Reading a Nanobody Interface: Worked Questions on an N-Acetyltransferase

The target is a GNAT family N-acetyltransferase from Pseudomonadota, a member of a large group of enzymes that move an acetyl group from acetyl-CoA onto a substrate. The sequence used here may be one domain of the protein.

Target sequence: MSSDRAHPSAASPLPLSPDGRGKGPPAEGSGKGEGDAIHYRDTTPADLPAIDALFRDSFVATFGHLYRPADLAAFLGKFTPEAWAEEFATPGVAIRIAEDAEGLLGYCKIGPVTLPVEPGPPAIELRQLYLDARGKGSGAAQALIDWAVETARAQAAERIVLSVYVDNHRAKRFYARLGFREIGIYHFRVGDHLDEDRLMSLDL

The site considered here is largely helical. Small nonpolar residues (A46, A50, A53) lie among acids (D47, D52, D57), with R56, V60 and L76 close by. A strand and loop running from I97 to L104 add E99, D100 and E102, and D132 and R134 lie at another edge. The surface therefore mixes greasy patches with a good deal of negative charge.

The binder is a nanobody, a single antibody domain that makes most of its contacts through three loops, CDR1, CDR2 and CDR3. Residues are numbered sequentially along each chain, not by an antibody scheme.

Starting nanobody: EVQLVESGGGLVQAGGSLRLFCAASGFTVSRYYMAWLRQAPGKRREWVALILKDGYTFYADSVKDRFTISRDNAKNTVSLQMNSLKPEDTAIYFCARLGTSSRSLWGQGTQVTVSS

Structure prediction before any mutation:
Amino acid sequence: MSSDRAHPSAASPLPLSPDGRGKGPPAEGSGKGEGDAIHYRDTTPADLPAIDALFRDSFVATFGHLYRPADLAAFLGKFTPEAWAEEFATPGVAIRIAEDAEGLLGYCKIGPVTLPVEPGPPAIELRQLYLDARGKGSGAAQALIDWAVETARAQAAERIVLSVYVDNHRAKRFYARLGFREIGIYHFRVGDHLDEDRLMSLDL
Amino acid sequence: EVQLVESGGGLVQAGGSLRLFCAASGFTVSRYYMAWLRQAPGKRREWVALILKDGYTFYADSVKDRFTISRDNAKNTVSLQMNSLKPEDTAIYFCARLGTSSRSLWGQGTQVTVSS
Repeated sequence: MSSDRAHPSAASPLPLSPDGRGKGPPAEGSGKGEGDAIHYRDTTPADLPAIDALFRDSFVATFGHLYRPADLAAFLGKFTPEAWAEEFATPGVAIRIAEDAEGLLGYCKIGPVTLPVEPGPPAIELRQLYLDARGKGSGAAQALIDWAVETARAQAAERIVLSVYVDNHRAKRFYARLGFREIGIYHFRVGDHLDEDRLMSLDL
Repeated sequence: EVQLVESGGGLVQAGGSLRLFCAASGFTVSRYYMAWLRQAPGKRREWVALILKDGYTFYADSVKDRFTISRDNAKNTVSLQMNSLKPEDTAIYFCARLGTSSRSLWGQGTQVTVSS
């Protein structure tokens, strides 16, 4: 297995779509009625196909223009059903979904640290945060992050670490507002393409 | 009211081709993630192909370059073109509208049998 290729357990860029409205109060920008209540729950293996589809859709929509088709295909091809199931079964990995009556709105995945952060207090990695268009501006991103913080504390973690693409300014601002601070540079590989990411950390 | 109906299965010689169709009613296929899955005798159900809302497609390694998923929005159908068929492609093929566990919609399936 090549050490330079993206791995299913490696952190993907965390896209908050530029056309999302998730910075304001949850109820005003979205316009959803009472029947559109968002439910949050832990993932089961039966949810993984829908999660994978949302991941692929969100990744392509947010980052697809950065890569040659072959690099994108090689990267996304590593996220097989078997890879998702294996990661999901790994101790310390947890996935929370946000859903409404029409289906999946978003998810957040945390797990053991794979990022090259300095040794220090116990840490958990925020590996993925992806939202469908219907989930943007709904408050789902905040609720999923609140879950990640609560879960990390329950696992006795003292930090949450993540990486974010250097030019994903909206995501960087979102994490900064939550108290994440930049702590270094990380190079993320998509096929043969090498991205520059920023490592960020939140003290719990 | 909401249904998926597969058709186009049958017996085919190894090396041959077959096209499966999935007709959807009660919803618009382009508004959802649509997939083909298959289940061989004695094996777990495995995904085969996925088409995103914008038409982007993905394939399992075992079928890459041989199978093509496509969508006809005017007819509200999803199809699977299967070329260079092998005996290991023998399975019941299911069309699916992906959702969380209780909200996924499945068809009844269509049998594909590939003889040597």

Every structure and every outcome below is a model's prediction, and none has been checked by experiment. Each candidate is compared with the working design, which at first is the starting nanobody. An edit is carried forward only if its candidate scores above the working design.

1. Q: S104 is a small polar residue in the binder's CDR3. What does the edit S104→Y, which brings in a large aromatic ring, do?
A: The candidate scores below the working design, so S104 stays. Neither version is placed on the target with any confidence, so there are no reliable contacts to compare, and the cause remains open.

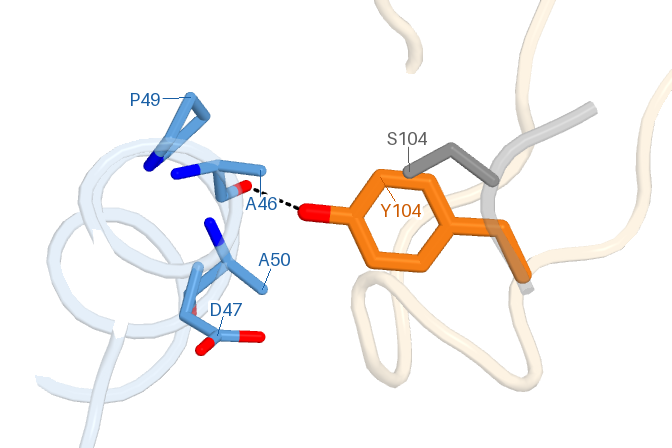
Close-up of the binder edit S104→Y, with the old side chain in gray, the new one in orange and target residues A46, D47, P49 and A50 in blue. Each close-up shows one of several predicted models, with close polar atoms joined by dashes; only those that persist from model to model count as bonds in the text.

2. Q: Also in CDR3, the edit S101→A removes a hydroxyl and leaves a small nonpolar side chain. How does this candidate compare?
A: It scores above the working design and becomes the new one. The starting nanobody had no dependable placement, but now the binder's A101 rests against the target's A46, and its backbone hydrogen-bonds to D47. A likely reason is that a small nonpolar side chain suits contact with another alanine better than a polar one does.

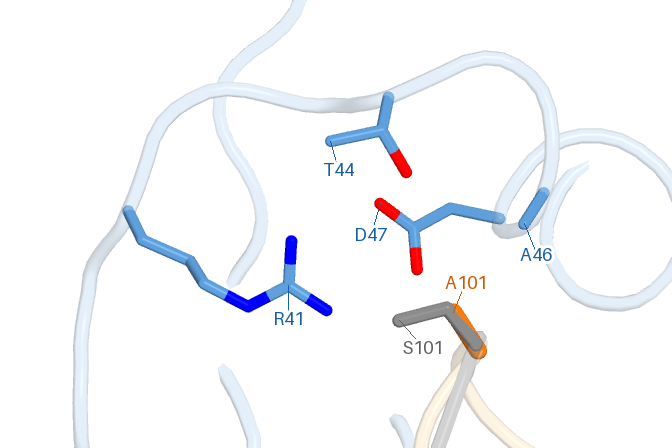
Close-up of the binder edit S101→A, with target residues R41, T44, A46 and D47.

3. Q: Two edits arrive together: Y32→P in CDR1 and F58→R in CDR2. What happens when both aromatic residues are replaced?
A: The candidate scores far below the working design, and both edits are dropped. Beforehand, the binder's Y32 only grazes the target's E102, while F58 sits against R56 and L76. Afterwards neither position has a trustworthy placement. Positive charge brought near the target's R56 may be part of the trouble, but the pair was tried together, so the loss cannot be assigned to either edit.

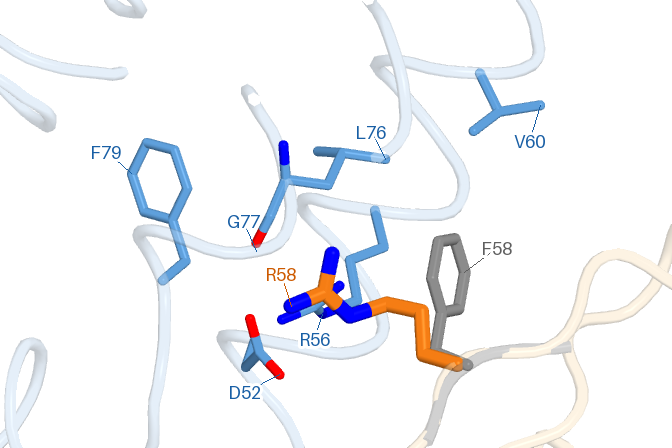
Close-up of the binder edit F58→R, laid onto the earlier design's pose, with target residues D52, R56, V60, L76, G77 and F79.

4. Q: L52 lies in CDR2. The edit L52→I keeps the side chain nonpolar and about the same size, but changes its branching. Does so small a change register?
A: Yes: the candidate scores above the working design and replaces it. The contacts at the position itself do not explain this, since L52 touches the target's R56 and D57 while I52 keeps only D57. Elsewhere, the binder's Y33 gains a hydrogen bond to D132, which may contribute.

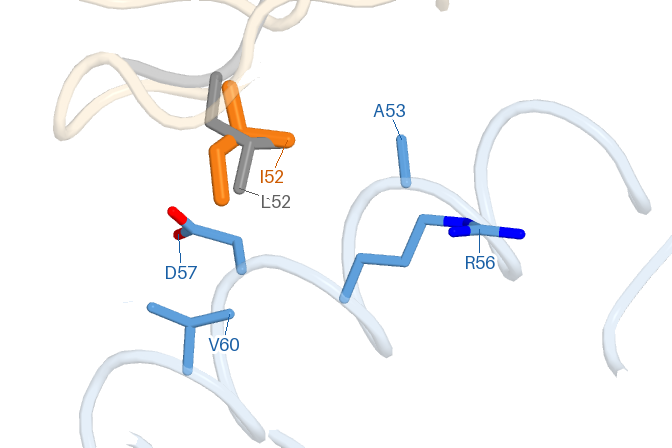
Close-up of the binder edit L52→I, with target residues A53, R56, D57 and V60.

5. Q: The next edit, F58→L in CDR2, swaps an aromatic side chain for a smaller nonpolar one. Is greasy character enough at this position?
A: Apparently not, as the candidate scores far below the working design and F58 is kept. The phenylalanine's contacts with the target's R56 and L76 give way to a model with no reliable placement. Leucine is nonpolar too, so the missing aromatic ring is a reasonable suspect.

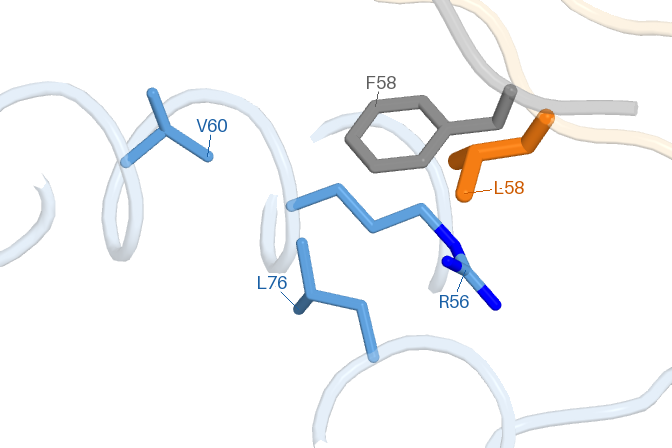
Close-up of the binder edit F58→L, with target residues R56, V60 and L76.

6. Q: What if the ring stays and gains a hydroxyl, through the edit F58→Y?
A: This candidate also scores far below the working design, which is unchanged. Again the contacts of F58 with the target's R56 and L76 are replaced by an uncertain placement. The added polar group may be poorly suited to a position that lies against leucine.

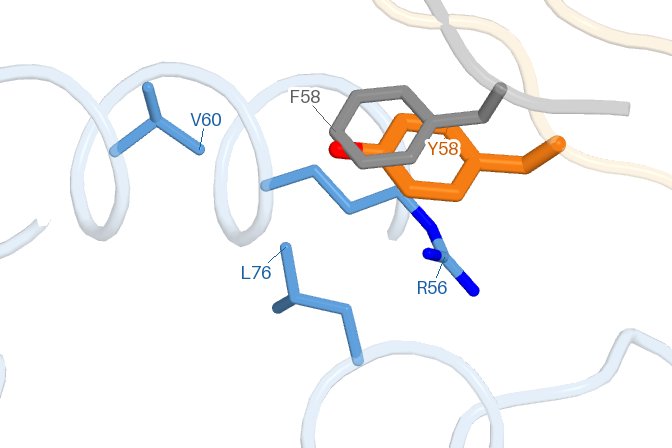
Close-up of the binder edit F58→Y, with target residues R56, V60 and L76.

7. Q: In CDR1, the edit Y33→W trades one aromatic residue for a larger one without the hydroxyl. How does the candidate do?
A: It scores far below the working design, so Y33 remains. That tyrosine lies against the target's A53, L54 and D57 and hydrogen-bonds to both D57 and D132. With tryptophan, the model no longer settles on a clear placement. The extra bulk, the lost hydroxyl or both could be responsible.

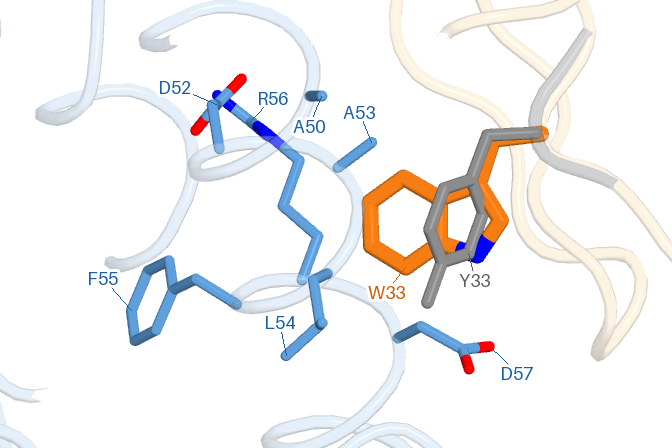
Close-up of the binder edit Y33→W, laid onto the earlier design's pose, with target residues A50, D52, A53, L54, F55, R56 and D57.

8. Q: Next door in CDR1, the edit Y32→L replaces a tyrosine with a smaller nonpolar residue. What follows?
A: The candidate scores below the working design, though not drastically, and Y32 is kept. Its own contact was slight, a brush against the target's E102, and L32 has no lasting contact at all. The neighbouring Y33 also loses its hydrogen bond to D132, which may matter more than the change at position 32 itself.

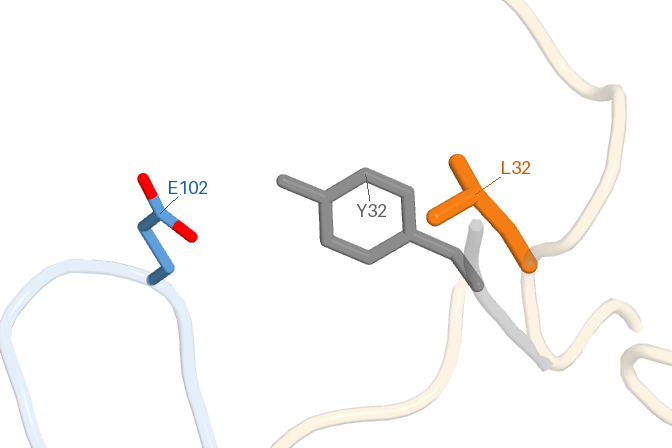
Close-up of the binder edit Y32→L, with target residue E102.

9. Q: The edit L50→D in CDR2 puts a negative charge where there was a nonpolar side chain. How is it received?
A: The candidate scores far below the working design, and L50 stays. The leucine nestles against the target's A53, and with aspartate the confident placement disappears. An acid is probably a poor partner for that alanine, in a region that already carries several acids.

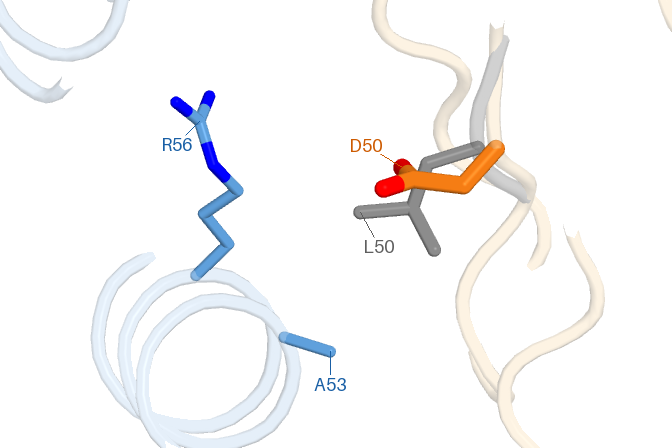
Close-up of the binder edit L50→D, laid onto the earlier design's pose, with target residues A53 and R56.

10. Q: Two edits are combined here: Y33→F in CDR1, which removes only a hydroxyl, and G99→E in CDR3, which adds a charged side chain. What is the result?
A: The candidate scores far below the working design, so neither edit is carried forward. Y33 touches the target's A53, L54 and D57 and hydrogen-bonds to D57 and D132, while G99 makes only slight contact with A50. In the new model neither position is reliably placed. Phenylalanine cannot make the tyrosine's side-chain hydrogen bonds, and glutamate adds negative charge to an acidic area, but the two effects cannot be separated.

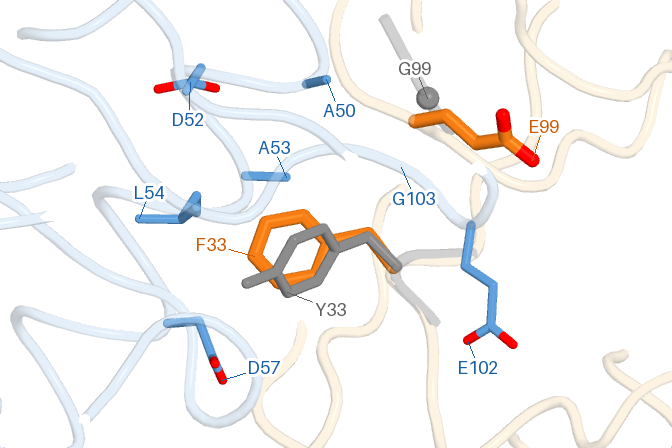
Close-up of the binder edits Y33→F and G99→E, laid onto the earlier design's pose, with target residues A50, D52, A53, L54, D57, E102 and G103.

11. Q: Back in CDR2, the edit F58→H offers a smaller, more polar ring. Does it serve?
A: No, the candidate scores far below the working design, and F58 stays. Once more the contacts with the target's R56 and L76 are lost along with a dependable placement. Histidine is aromatic, so its polarity or smaller size may be what counts against it.

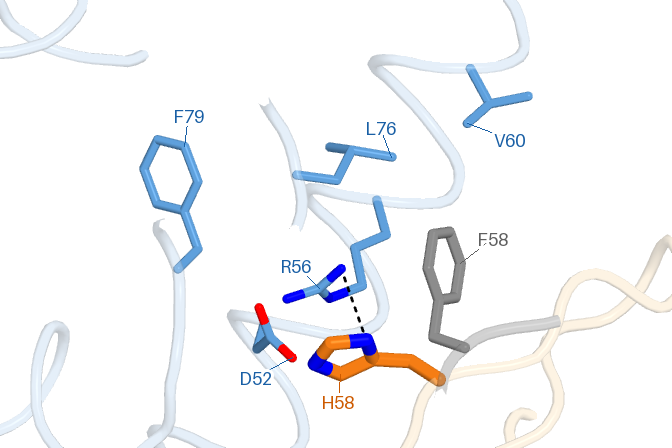
Close-up of the binder edit F58→H, with target residues D52, R56, V60, L76 and F79.

12. Q: Two CDR2 edits come together: D54→M exchanges an acid for a long nonpolar side chain, and Y56→N exchanges an aromatic residue for a small polar one. Where does this pair land?
A: The candidate scores far above the working design and takes its place. D54 had sat near the target's D57, negative beside negative. M54 instead rests against V60 and A61, and its backbone hydrogen-bonds to D57. Y56 had contacted V60 and L72, whereas N56 only skims V60. Nearby, the binder's I52 now also reaches R56 and K53 gains a backbone hydrogen bond to D57, while Y33 gives up its bond to D57. Relief of the charge repulsion is a plausible reason, though the edits were not tried separately.

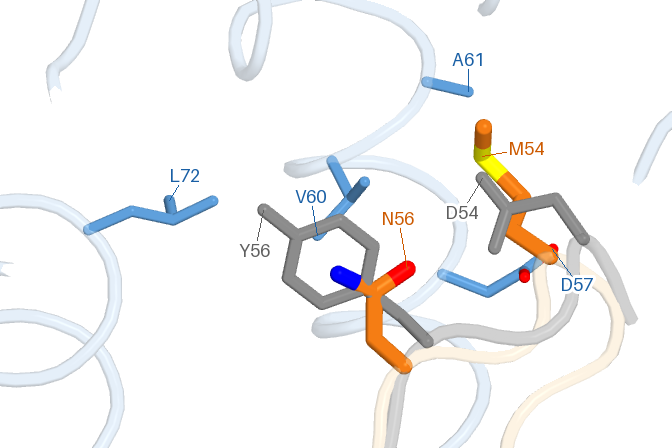
Close-up of the binder edits D54→M and Y56→N, with target residues D57, V60, A61 and L72.

13. Q: The edit S104→D returns to CDR3, this time with a small acid. How does it compare?
A: It scores above the working design and is carried forward. The new side chain does little itself: S104 had no lasting contact, and D104 merely skims the target's A46. Other CDR3 residues shift more. L98 now meets A50, G99 forms a backbone-to-backbone hydrogen bond with the target's L104, and R103 reaches A101 but loses its salt bridge with E99. These gains may outweigh the loss, but why the edit brings them about is unclear.

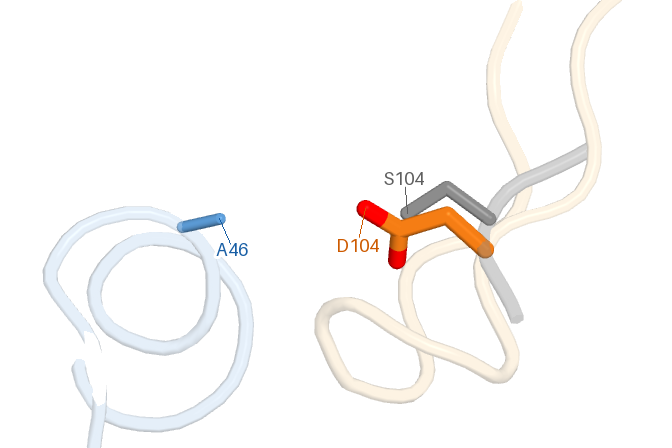
Close-up of the binder edit S104→D, with target residue A46.

14. Q: The edit R103→A trims a long, positively charged CDR3 side chain to a methyl group. What does that cost?
A: A great deal, since the candidate scores far below the working design, and R103 stays. The arginine side chain hydrogen-bonds to the backbone of the target's D100 and lies against A101 and G103. With alanine there is no reliable placement. Alanine is too short and nonpolar to replace that hydrogen bond, which probably explains at least part of the drop.

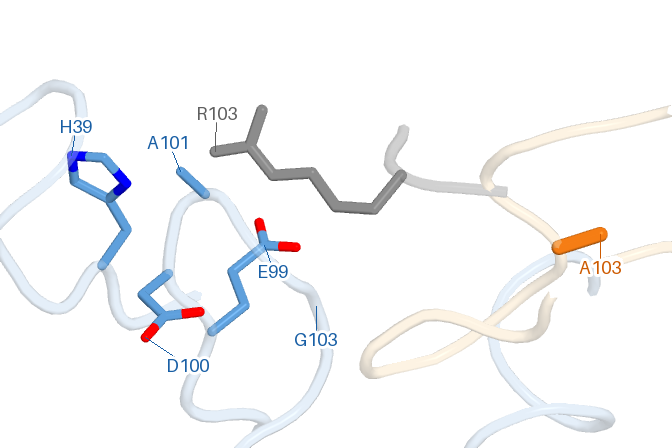
Close-up of the binder edit R103→A, laid onto the earlier design's pose, with target residues H39, E99, D100, A101 and G103.

15. Q: Two edits are made at once: I52→L in CDR2, restoring the original residue, and A101→R in CDR3, adding a long charged side chain. How does the pair fare?
A: The candidate scores far below the working design, and both are dropped. I52 had touched the target's R56, D57 and V60, while A101 had rested against A46 with its backbone bonded to D47. Both positions now lack a confident placement. Leucine at 52 had allowed a clear placement earlier, so the bulky arginine is the likelier problem, but the pair does not prove it.

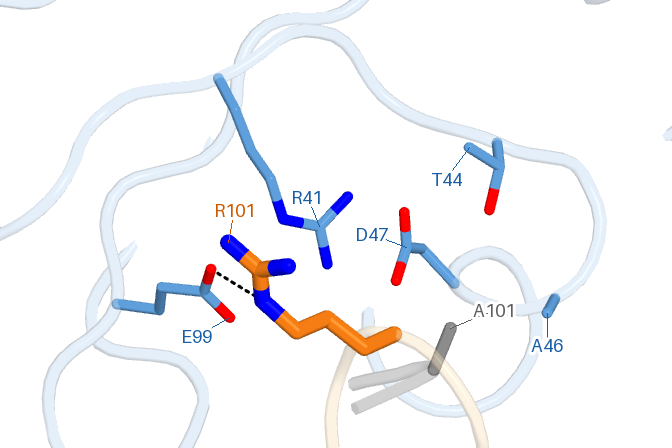
Close-up of the binder edit A101→R, with target residues R41, T44, A46, D47 and E99.

The best design overall is the one carrying S101→A, L52→I, D54→M, Y56→N and S104→D. It scores far above the starting nanobody, and its predicted interface is a confident one.

Final nanobody: EVQLVESGGGLVQAGGSLRLFCAASGFTVSRYYMAWLRQAPGKRREWVALIIKMGNTFYADSVKDRFTISRDNAKNTVSLQMNSLKPEDTAIYFCARLGTASRDLWGQGTQVTVSS

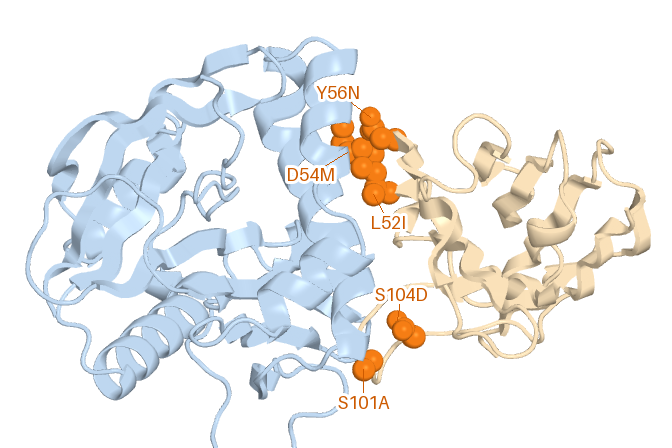
The whole final complex, with the target in pale blue, the binder in pale orange and the side chains that differ from the start shown as orange spheres.

What does this target want from a binder? The predictions favor nonpolar CDR2 side chains over its helical surface: L50 against A53, I52 against R56, D57 and V60, and M54 against A61. Acid looks unwelcome at position 50 and probably at 54, where it faces D57. Position 58 is the most exacting, as phenylalanine outscores leucine, tyrosine and histidine there, and arginine also failed, though alongside another edit.

In CDR1, the predictions favor tyrosine at 33, which combines an aromatic surface with a hydrogen bond to D132. Tryptophan did poorly, and phenylalanine did so in a pair. In CDR3, they favor a small nonpolar residue at 101 beside A46, and arginine at 103 to reach the backbone of D100. At 104, aspartate is preferred to serine, for reasons the contacts leave unclear. K53, which forms a predicted salt bridge with D132, and T100, which hydrogen-bonds to E99, also appear to contribute, but neither was varied. Overall, the predictions favor snug nonpolar contacts on the helices, well-placed polar groups at the acidic edges, and no added negative charge close to D57.